# Mutational analysis of an antibody Fv against a MalT-like TPR protein

The target was a MalT-like TPR region domain-containing protein from unclassified Candidatus Rokubacteria.

Target sequence, possibly a single domain: MAGQEPAEPAAVLERLGEALALAAELSMRPEVAHCHFSLGKLYRRIGKTEQAQEHLTTATTMFREMDMRFWLAQAERELGKVTL

Starting Fv, with each chain numbered sequentially: VH: DVQLQESGPSLVKPSQTLSLTCSVTGDSIIFSQWSWIRKFPGNRLEYMGFVDIGGSTYYNPSLKSRISITRDTSKNQYYLDLNSVTTEDTATYYCANRPLRYWGQGTLVTVSA VL: DIVLTQSPATLSVTPGNSVSLSCRASQSISIYLHWYQQKSHESPRLLIKYAKTLESGIPSRFSGSGSGTDFTLSINSVETEDFGMYFCQQLYGLHFTFGGGTKLEIK

In silico complex, binder last:
Amino acid sequence: MAGQEPAEPAAVLERLGEALALAAELSMRPEVAHCHFSLGKLYRRIGKTEQAQEHLTTATTMFREMDMRFWLAQAERELGKVTL
Amino acid sequence: DVQLQESGPSLVKPSQTLSLTCSVTGDSIIFSQWSWIRKFPGNRLEYMGFVDIGGSTYYNPSLKSRISITRDTSKNQYYLDLNSVTTEDTATYYCANRPLRYWGQGTLVTVSA
Amino acid sequence: DIVLTQSPATLSVTPGNSVSLSCRASQSISIYLHWYQQKSHESPRLLIKYAKTLESGIPSRFSGSGSGTDFTLSINSVETEDFGMYFCQQLYGLHFTFGGGTKLEIK
Repeated sequence: MAGQEPAEPAAVLERLGEALALAAELSMRPEVAHCHFSLGKLYRRIGKTEQAQEHLTTATTMFREMDMRFWLAQAERELGKVTL
Repeated sequence: DVQLQESGPSLVKPSQTLSLTCSVTGDSIIFSQWSWIRKFPGNRLEYMGFVDIGGSTYYNPSLKSRISITRDTSKNQYYLDLNSVTTEDTATYYCANRPLRYWGQGTLVTVSA
Repeated sequence: DIVLTQSPATLSVTPGNSVSLSCRASQSISIYLHWYQQKSHESPRLLIKYAKTLESGIPSRFSGSGSGTDFTLSINSVETEDFGMYFCQQLYGLHFTFGGGTKLEIK
């Protein structure tokens, strides 16, 4: 699980890569949505705004489809932080 | 078993573009991050850059105006293009994942007129 | 650039003895350092992740320690297969650099 405090981008990317590979292999849609959410937050932190918007939008869509209300609210808040 | 193999020219003329391919077998490239590293004469290693799981690229600032890393998920390959080479770009080029667990065998590229 | 200084440049050891290799960073990099081995005519091999975590398949005689600016790779009871080059690499931020290497050779 992505930590509650910022970690170095390289370590976050490695953890997300491992999580995404496993989630896709096991068809774990909630974990895939969380990976998009975490990747979106990282892209915003490192200044990749277009990619951040793309991945946060994907996470929002997935959380909505799965009726994951808490995480949907979190993803919408993060998407609102992306300029434009 | 994940295996990586570099391919491309062994000799490139100054001012041309050095283009290398890394072929990956044993896993899909969409689930990992993929790097290019080079080793100069005298055993100095330089991390050139990588492409992350989302497809974003990250380049060594000293190379940023000349380097491009791309991938083709349908061929399970990723690529290095290094523009405007000089003799100082002569090195053994490696492809590798991150955290550099799987490496290719390396390919020597000589830049000479 | 974050500069990693490895010392000594060359270390001669009799098999069975233990050694320590140093990597010093020009600024704090917390635990964001990996160690690699490269034998003659081979590609590098990952040994240690994040200063201390032993990579799967690496013998337990290898260990890593340190944080901040000073890092150590230790090899207890060096075996003949351990001779070669050792490199540290920092991953603090997204601009990665390598140390200059330590050559471990038979005495």

All structures and effects described here were predicted, and none rests on a binding measurement.

## The heavy-chain loops and CDR-L3

Round 1 tested H:Ser56Asn + H:Arg98Gly (H: and L: mark the binder's heavy and light chains; unprefixed residues are the target's). H:Ser56 lay against Tyr43 and Lys48, while H:Arg98 formed a salt bridge with Glu14 and a hydrogen bond to the Ala10 backbone. With these mutations, the binder likely ranked far below the parent sequence, the best design so far. No reliable pose emerged, possibly because glycine removed the charge pairing.

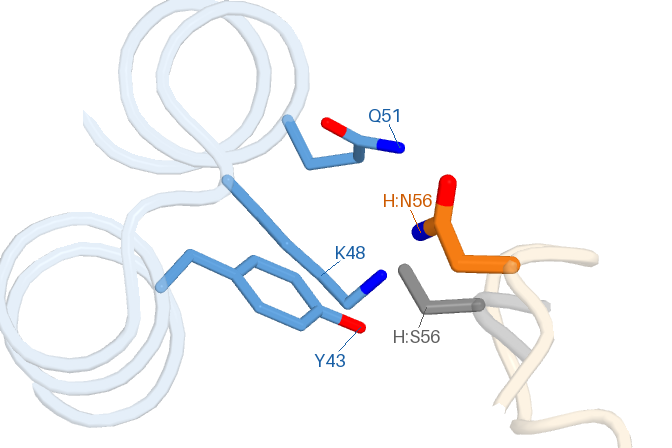
H:Ser56Asn near Tyr43, Lys48 and Gln51, with the old side chain gray, the new one orange and target residues blue. These views use one predicted model apiece and draw its polar contacts as dashes; a bond that most other predictions lack is treated as absent in the text.

Round 2 introduced L:Tyr92His + L:Leu94Trp + L:Phe96Trp. The original residues touched Glu8, the Pro9/Ile46 pair and Ala10, respectively. Against the parent sequence, the variant was predicted to bind far more weakly. Its placement was uncertain, and the bulky tryptophans may have crowded the surface around Pro9 and Ala10.

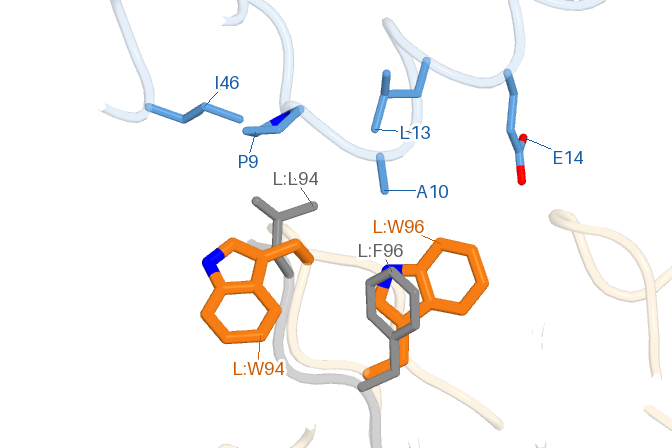
L:Leu94Trp + L:Phe96Trp with Pro9, Ala10 and Ile46.

Round 3 combined H:Phe31Lys + H:Gly55Pro + L:Leu91Gly. H:Phe31 covered Ala21 and Ala24, H:Gly55 grazed Tyr43, and L:Leu91 met Ala10. The combination greatly weakened predicted binding and left no dependable pose. Lost nonpolar contact or a proline-constrained loop could have been responsible.

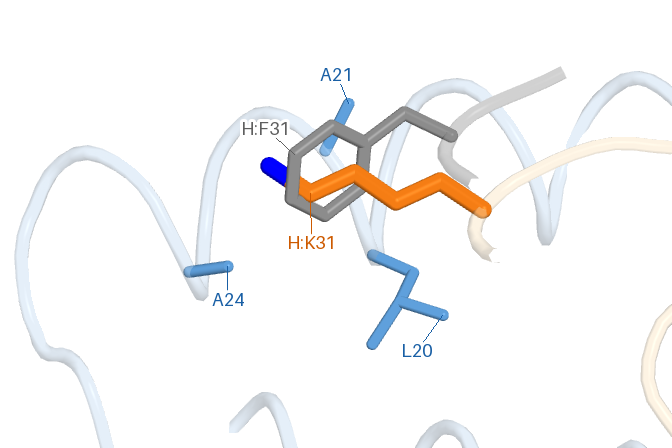
H:Phe31Lys with Leu20, Ala21 and Ala24.

Round 4 tested H:Gly54Ser, at a position only loosely touching Leu39, Tyr43 and His55. Provided the serine was present, the binder's hold was expected to tighten, and the variant became the parent sequence. H:Ser54 rested against Tyr43 and hydrogen-bonded to both it and His55, while H:Ser56 gained a bond to Gln51. These gains apparently outweighed the losses, which included the bond from H:Gln33 to the Leu13 backbone.

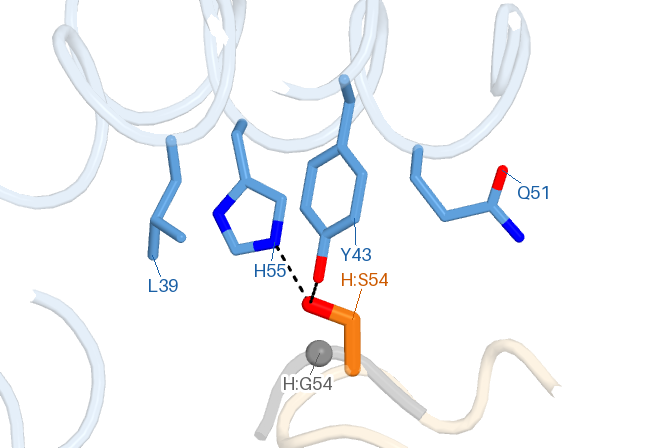
H:Gly54Ser with Leu39, Tyr43, Gln51 and His55.

## CDR-H2 and the light-chain contacts

Round 5 introduced H:Tyr58Arg + L:Tyr32Phe + L:Gly93Thr. H:Tyr58 lay across Leu13, Ile46 and Lys48, and both light-chain residues hydrogen-bonded to Glu8. For predicted binding, the set was strongly detrimental. The binder adopted a different pose in which none of the new residues made lasting contact. Removing the tyrosine hydroxyl near Glu8 and placing a positive charge near Lys48 were both plausible causes.

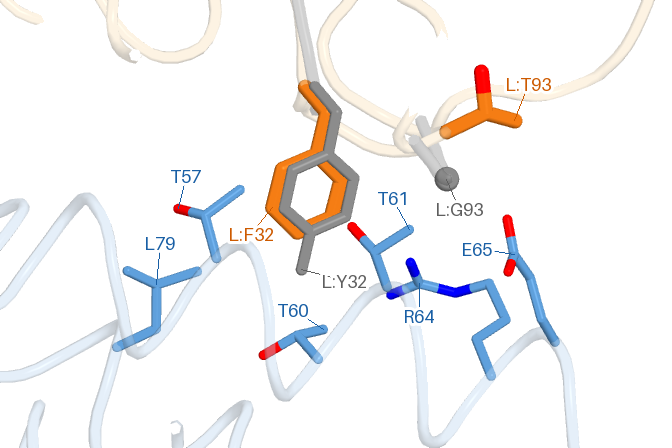
L:Tyr32Phe + L:Gly93Thr, with target residues including Thr60, Thr61 and Arg64.

Round 6 tested H:Phe31Trp + H:Ile53Glu + L:Ser30Lys. H:Phe31 contacted Leu20, Ala21 and Ala24, H:Ile53 touched Gly17 and Leu39, and L:Ser30 hydrogen-bonded to Glu5. With these changes, the binder likely fell far below the parent sequence. No convincing complex formed, perhaps because glutamate brought a charge onto a nonpolar patch.

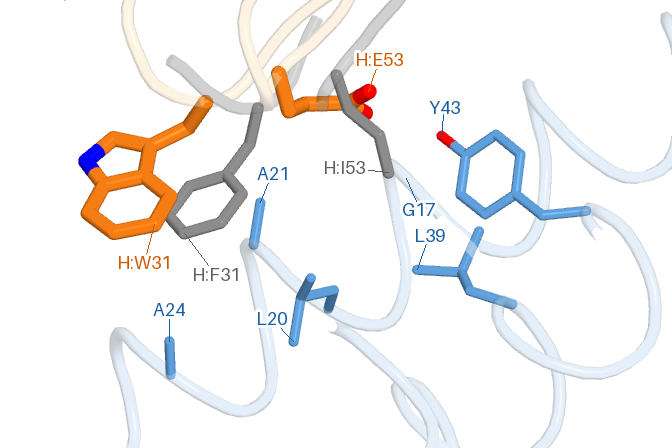
H:Phe31Trp + H:Ile53Glu with Gly17, Leu20, Ala21 and Leu39.

Round 7 paired H:Asp52Leu + L:Leu94Trp. H:Asp52 hydrogen-bonded to Tyr43, and L:Leu94 sat against Pro9, Ala10 and Ile46. Compared with the parent sequence, the variant was predicted to bind much more weakly. Its pose was unresolved. Leucine could not have kept the side-chain hydrogen bond, and tryptophan may again have been too large.

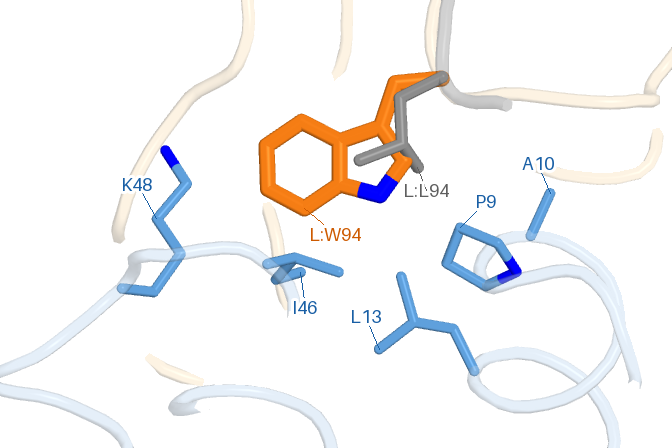
L:Leu94Trp with Pro9, Ala10 and Ile46.

Round 8 made the single mutation L:Leu91Thr, replacing a side chain that touched Ala10. It sharply weakened predicted binding, and the binder could not be placed reliably. In this background, the interface may have depended on leucine's nonpolar contact.

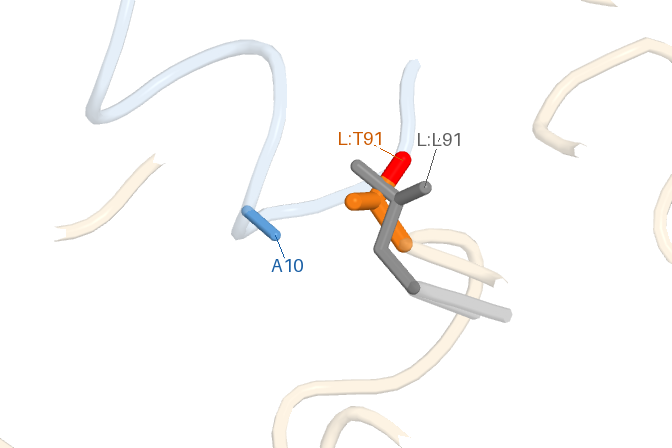
L:Leu91Thr beside Ala10.

## CDR-H3 and its neighbors

Round 9 tested H:Ser54Asn + H:Arg98Leu. H:Ser54 hydrogen-bonded to Tyr43 and His55, and H:Arg98 to the Ala10 backbone. With both mutations present, the hold was expected to loosen greatly. No credible pose was found. Asparagine may have been too long for the serine's bonding geometry, and leucine offered no side-chain donor.

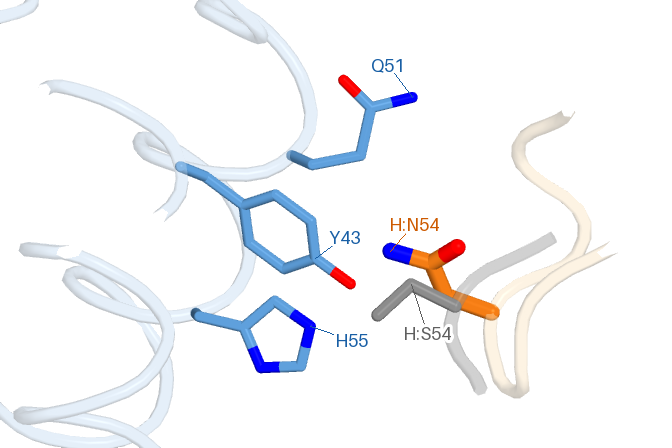
H:Ser54Asn with Tyr43, Gln51 and His55.

Round 10 combined H:Gln33Leu + H:Pro99Phe + L:Leu91Thr, whose original residues touched Leu13, Glu14 and Ala10, respectively. For predicted binding, the combination was beneficial, and it became the parent sequence. H:Leu33 spanned Ala10, Leu13 and Glu14, H:Phe99 kept contact with Glu14, and L:Thr91 hydrogen-bonded to Glu8. H:Arg98 gained a salt bridge to Glu8, although it and L:Tyr32 lost their bonds to the target backbone. Given round 8, the heavy-chain mutations probably allowed an arrangement in which threonine could reach Glu8.

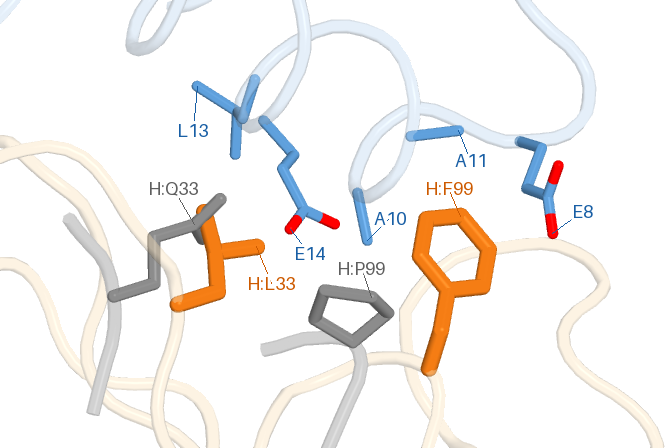
H:Gln33Leu + H:Pro99Phe with Glu8, Ala10, Leu13 and Glu14.

## Around Glu8 and the adjoining helix

Round 11 introduced H:Leu33Tyr + L:Tyr32Ile + L:Tyr92Ser. H:Leu33 contacted Ala10, Leu13 and Glu14; both tyrosines touched Ala7, and L:Tyr32 also met Glu8. The resulting binder likely ranked far below the parent sequence. Its pose was uncertain, perhaps reflecting crowding at H:33 or the loss of aromatic cover over the target loop.

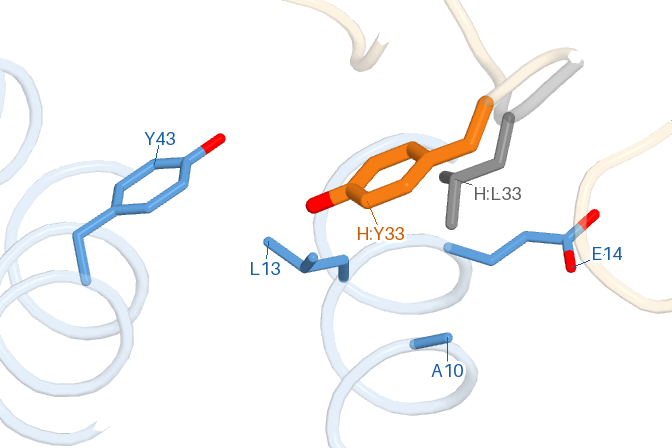
H:Leu33Tyr with Ala10, Leu13 and Glu14.

Round 12 tested L:Tyr50Phe, where the tyrosine lay against Glu8 and hydrogen-bonded to it. Relative to the parent sequence, predicted binding was far weaker. The phenylalanine kept no stable target contact. Since only a hydroxyl had been removed, its bond to Glu8 appeared to be important.

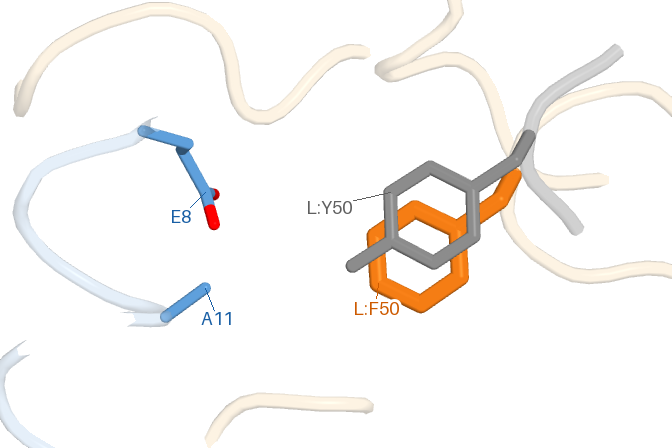
L:Tyr50Phe with Glu8 and Ala11.

Round 13 applied L:Thr91Leu, restoring the starting residue where threonine hydrogen-bonded to Glu8. The reversion weakened predicted binding. Leucine only brushed Glu8 and could not replace the bond. Together with round 8, this suggested that the better residue at L:91 depended on the surrounding sequence.

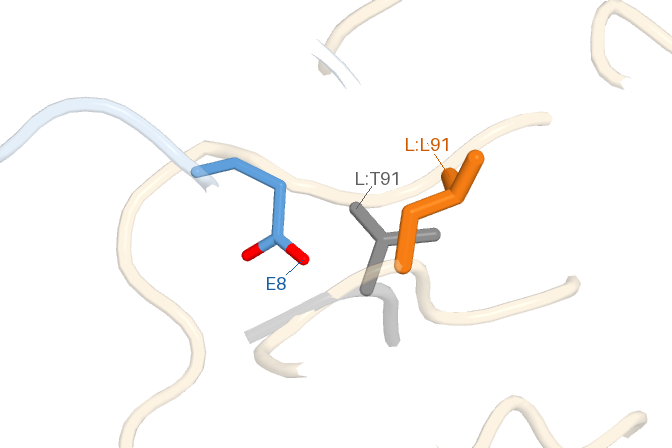
L:Thr91Leu beside Glu8.

Round 14 tested H:Phe31Leu, whose original ring covered Gly17, Leu20 and Ala21. With leucine in place, the hold was expected to loosen. Only the Ala21 contact remained, suggesting that this shallow stretch of helix needed a broader nonpolar side chain.

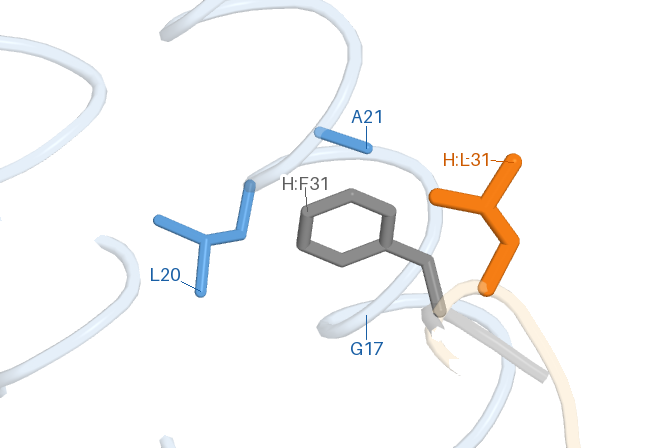
H:Phe31Leu with Gly17, Leu20 and Ala21.

## CDR-H2 and the center of the interface

Round 15 paired H:Ile53Leu + H:Ser56Ala. H:Ile53 touched Gly17 and Leu39, while H:Ser56 now only skimmed Lys48 and Gln51. For predicted binding, the pair was beneficial, and it was carried forward. H:Leu53 contacted Leu13 and Leu39, H:Ala56 settled against Lys48 and Gln51, and L:Thr91 added close contact with Glu8. A snugger fit was the likely reason, though neither mutation was tested alone.

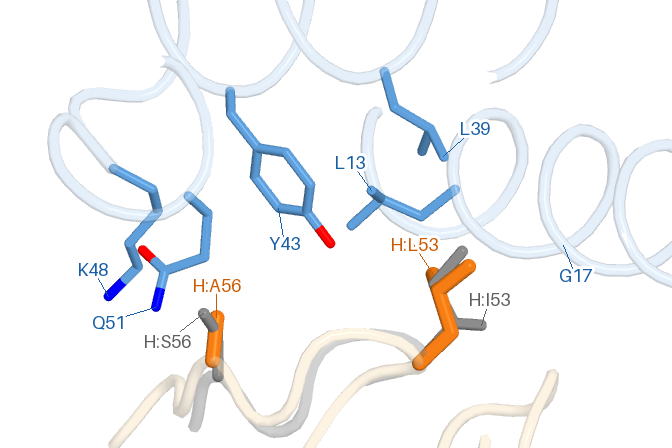
H:Ile53Leu + H:Ser56Ala with Leu13, Leu39, Lys48 and Gln51.

Round 16 tested H:Asp52Phe + L:Phe96Ile. H:Asp52 hydrogen-bonded to Tyr43, whereas L:Phe96 made marginal contact with Ala10. With this pair, the binder likely ranked far below the parent sequence. No trustworthy pose emerged. As in round 7, a nonpolar residue at H:52 would have forfeited the bond to Tyr43.

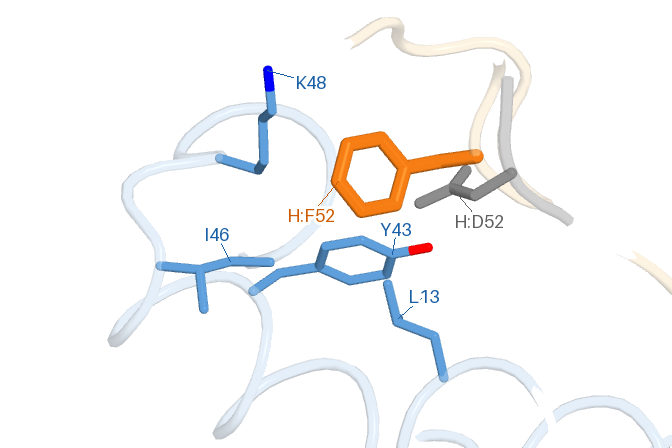
H:Asp52Phe with Leu13, Tyr43 and Ile46.

Round 17 combined H:Phe50Val + H:Tyr58Arg. H:Phe50 grazed Ala10, and H:Tyr58 rested on Ile46 and Lys48. Set against the parent sequence, the variant was predicted to bind far more weakly. It lacked a well-defined pose. Arginine may have been repelled by Lys48, or valine may have left the loop less well supported.

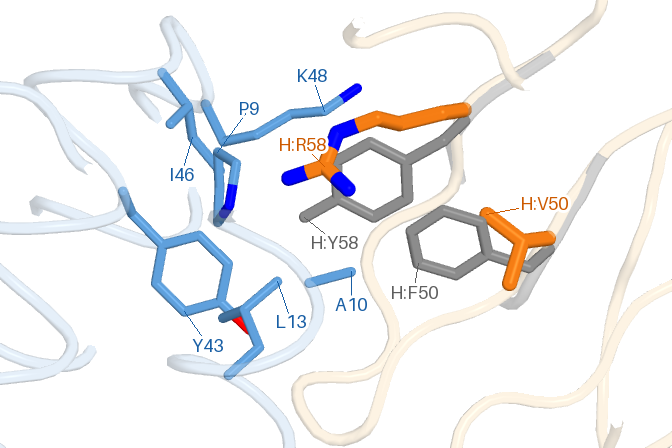
H:Phe50Val + H:Tyr58Arg with Ala10, Ile46 and Lys48.

Round 18 introduced H:Leu33Gly + H:Arg98Ser. H:Leu33 covered Ala10, Leu13 and Glu14, while H:Arg98 touched Ala10 and formed salt bridges with Glu8 and Glu14. The pair greatly weakened predicted binding. The complex could not be modelled with confidence, probably because central packing and charge pairing were removed together.

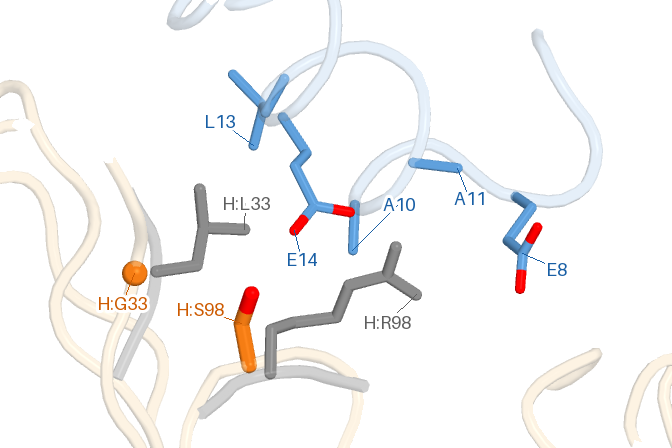
H:Leu33Gly + H:Arg98Ser with Glu8, Ala10, Leu13 and Glu14.

## The final design and the target's preferences

The best design came from round 15 and carried H:Gln33Leu + H:Ile53Leu + H:Gly54Ser + H:Ser56Ala + H:Pro99Phe + L:Leu91Thr. It ranked far above the starting Fv in predicted binding, with a confidently modelled interface.

Final sequence: VH: DVQLQESGPSLVKPSQTLSLTCSVTGDSIIFSLWSWIRKFPGNRLEYMGFVDLSGATYYNPSLKSRISITRDTSKNQYYLDLNSVTTEDTATYYCANRFLRYWGQGTLVTVSA VL: DIVLTQSPATLSVTPGNSVSLSCRASQSISIYLHWYQQKSHESPRLLIKYAKTLESGIPSRFSGSGSGTDFTLSINSVETEDFGMYFCQQTYGLHFTFGGGTKLEIK

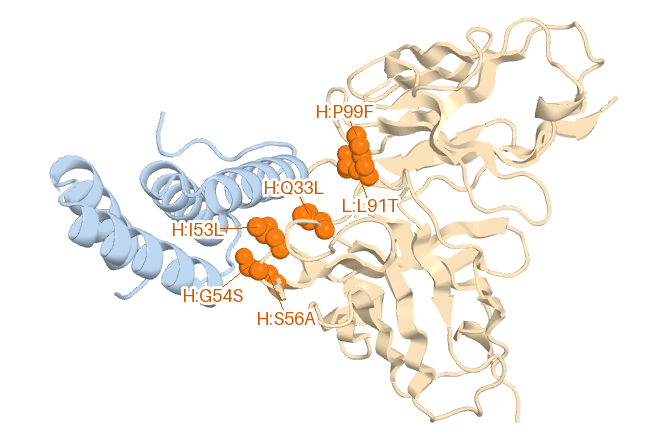
The final complex, with the target pale blue, the binder pale orange and side chains that differ from the start as orange spheres.

The predictions favored polar partners for the target's acidic residues: arginine at H:98 for Glu8 and Glu14, and hydroxyls at L:50 and L:91 for Glu8. Threonine at L:91 helped only once H:Leu33 and H:Phe99 were present. Small polar side chains were also favored near Tyr43, with aspartate at H:52 and serine at H:54, the latter also reaching His55.

Elsewhere, the preferred design relied on well-fitted packing. It placed phenylalanine at H:31 over Gly17, Leu20 and Ala21, leucines at H:33 and H:53 around Leu13, and alanine at H:56 against Lys48 and Gln51. H:Tyr58 and L:Leu94 flanked Ile46, while L:Tyr32 and L:Tyr92 covered Ala7.

The clearest changes to avoid in this design were removing the hydroxyl at L:50 or L:91 and shrinking H:31. The predictions also disfavored replacing H:Arg98, nonpolar residues at H:52, arginine at H:58 and tryptophan at L:94, although these were tested only alongside other mutations.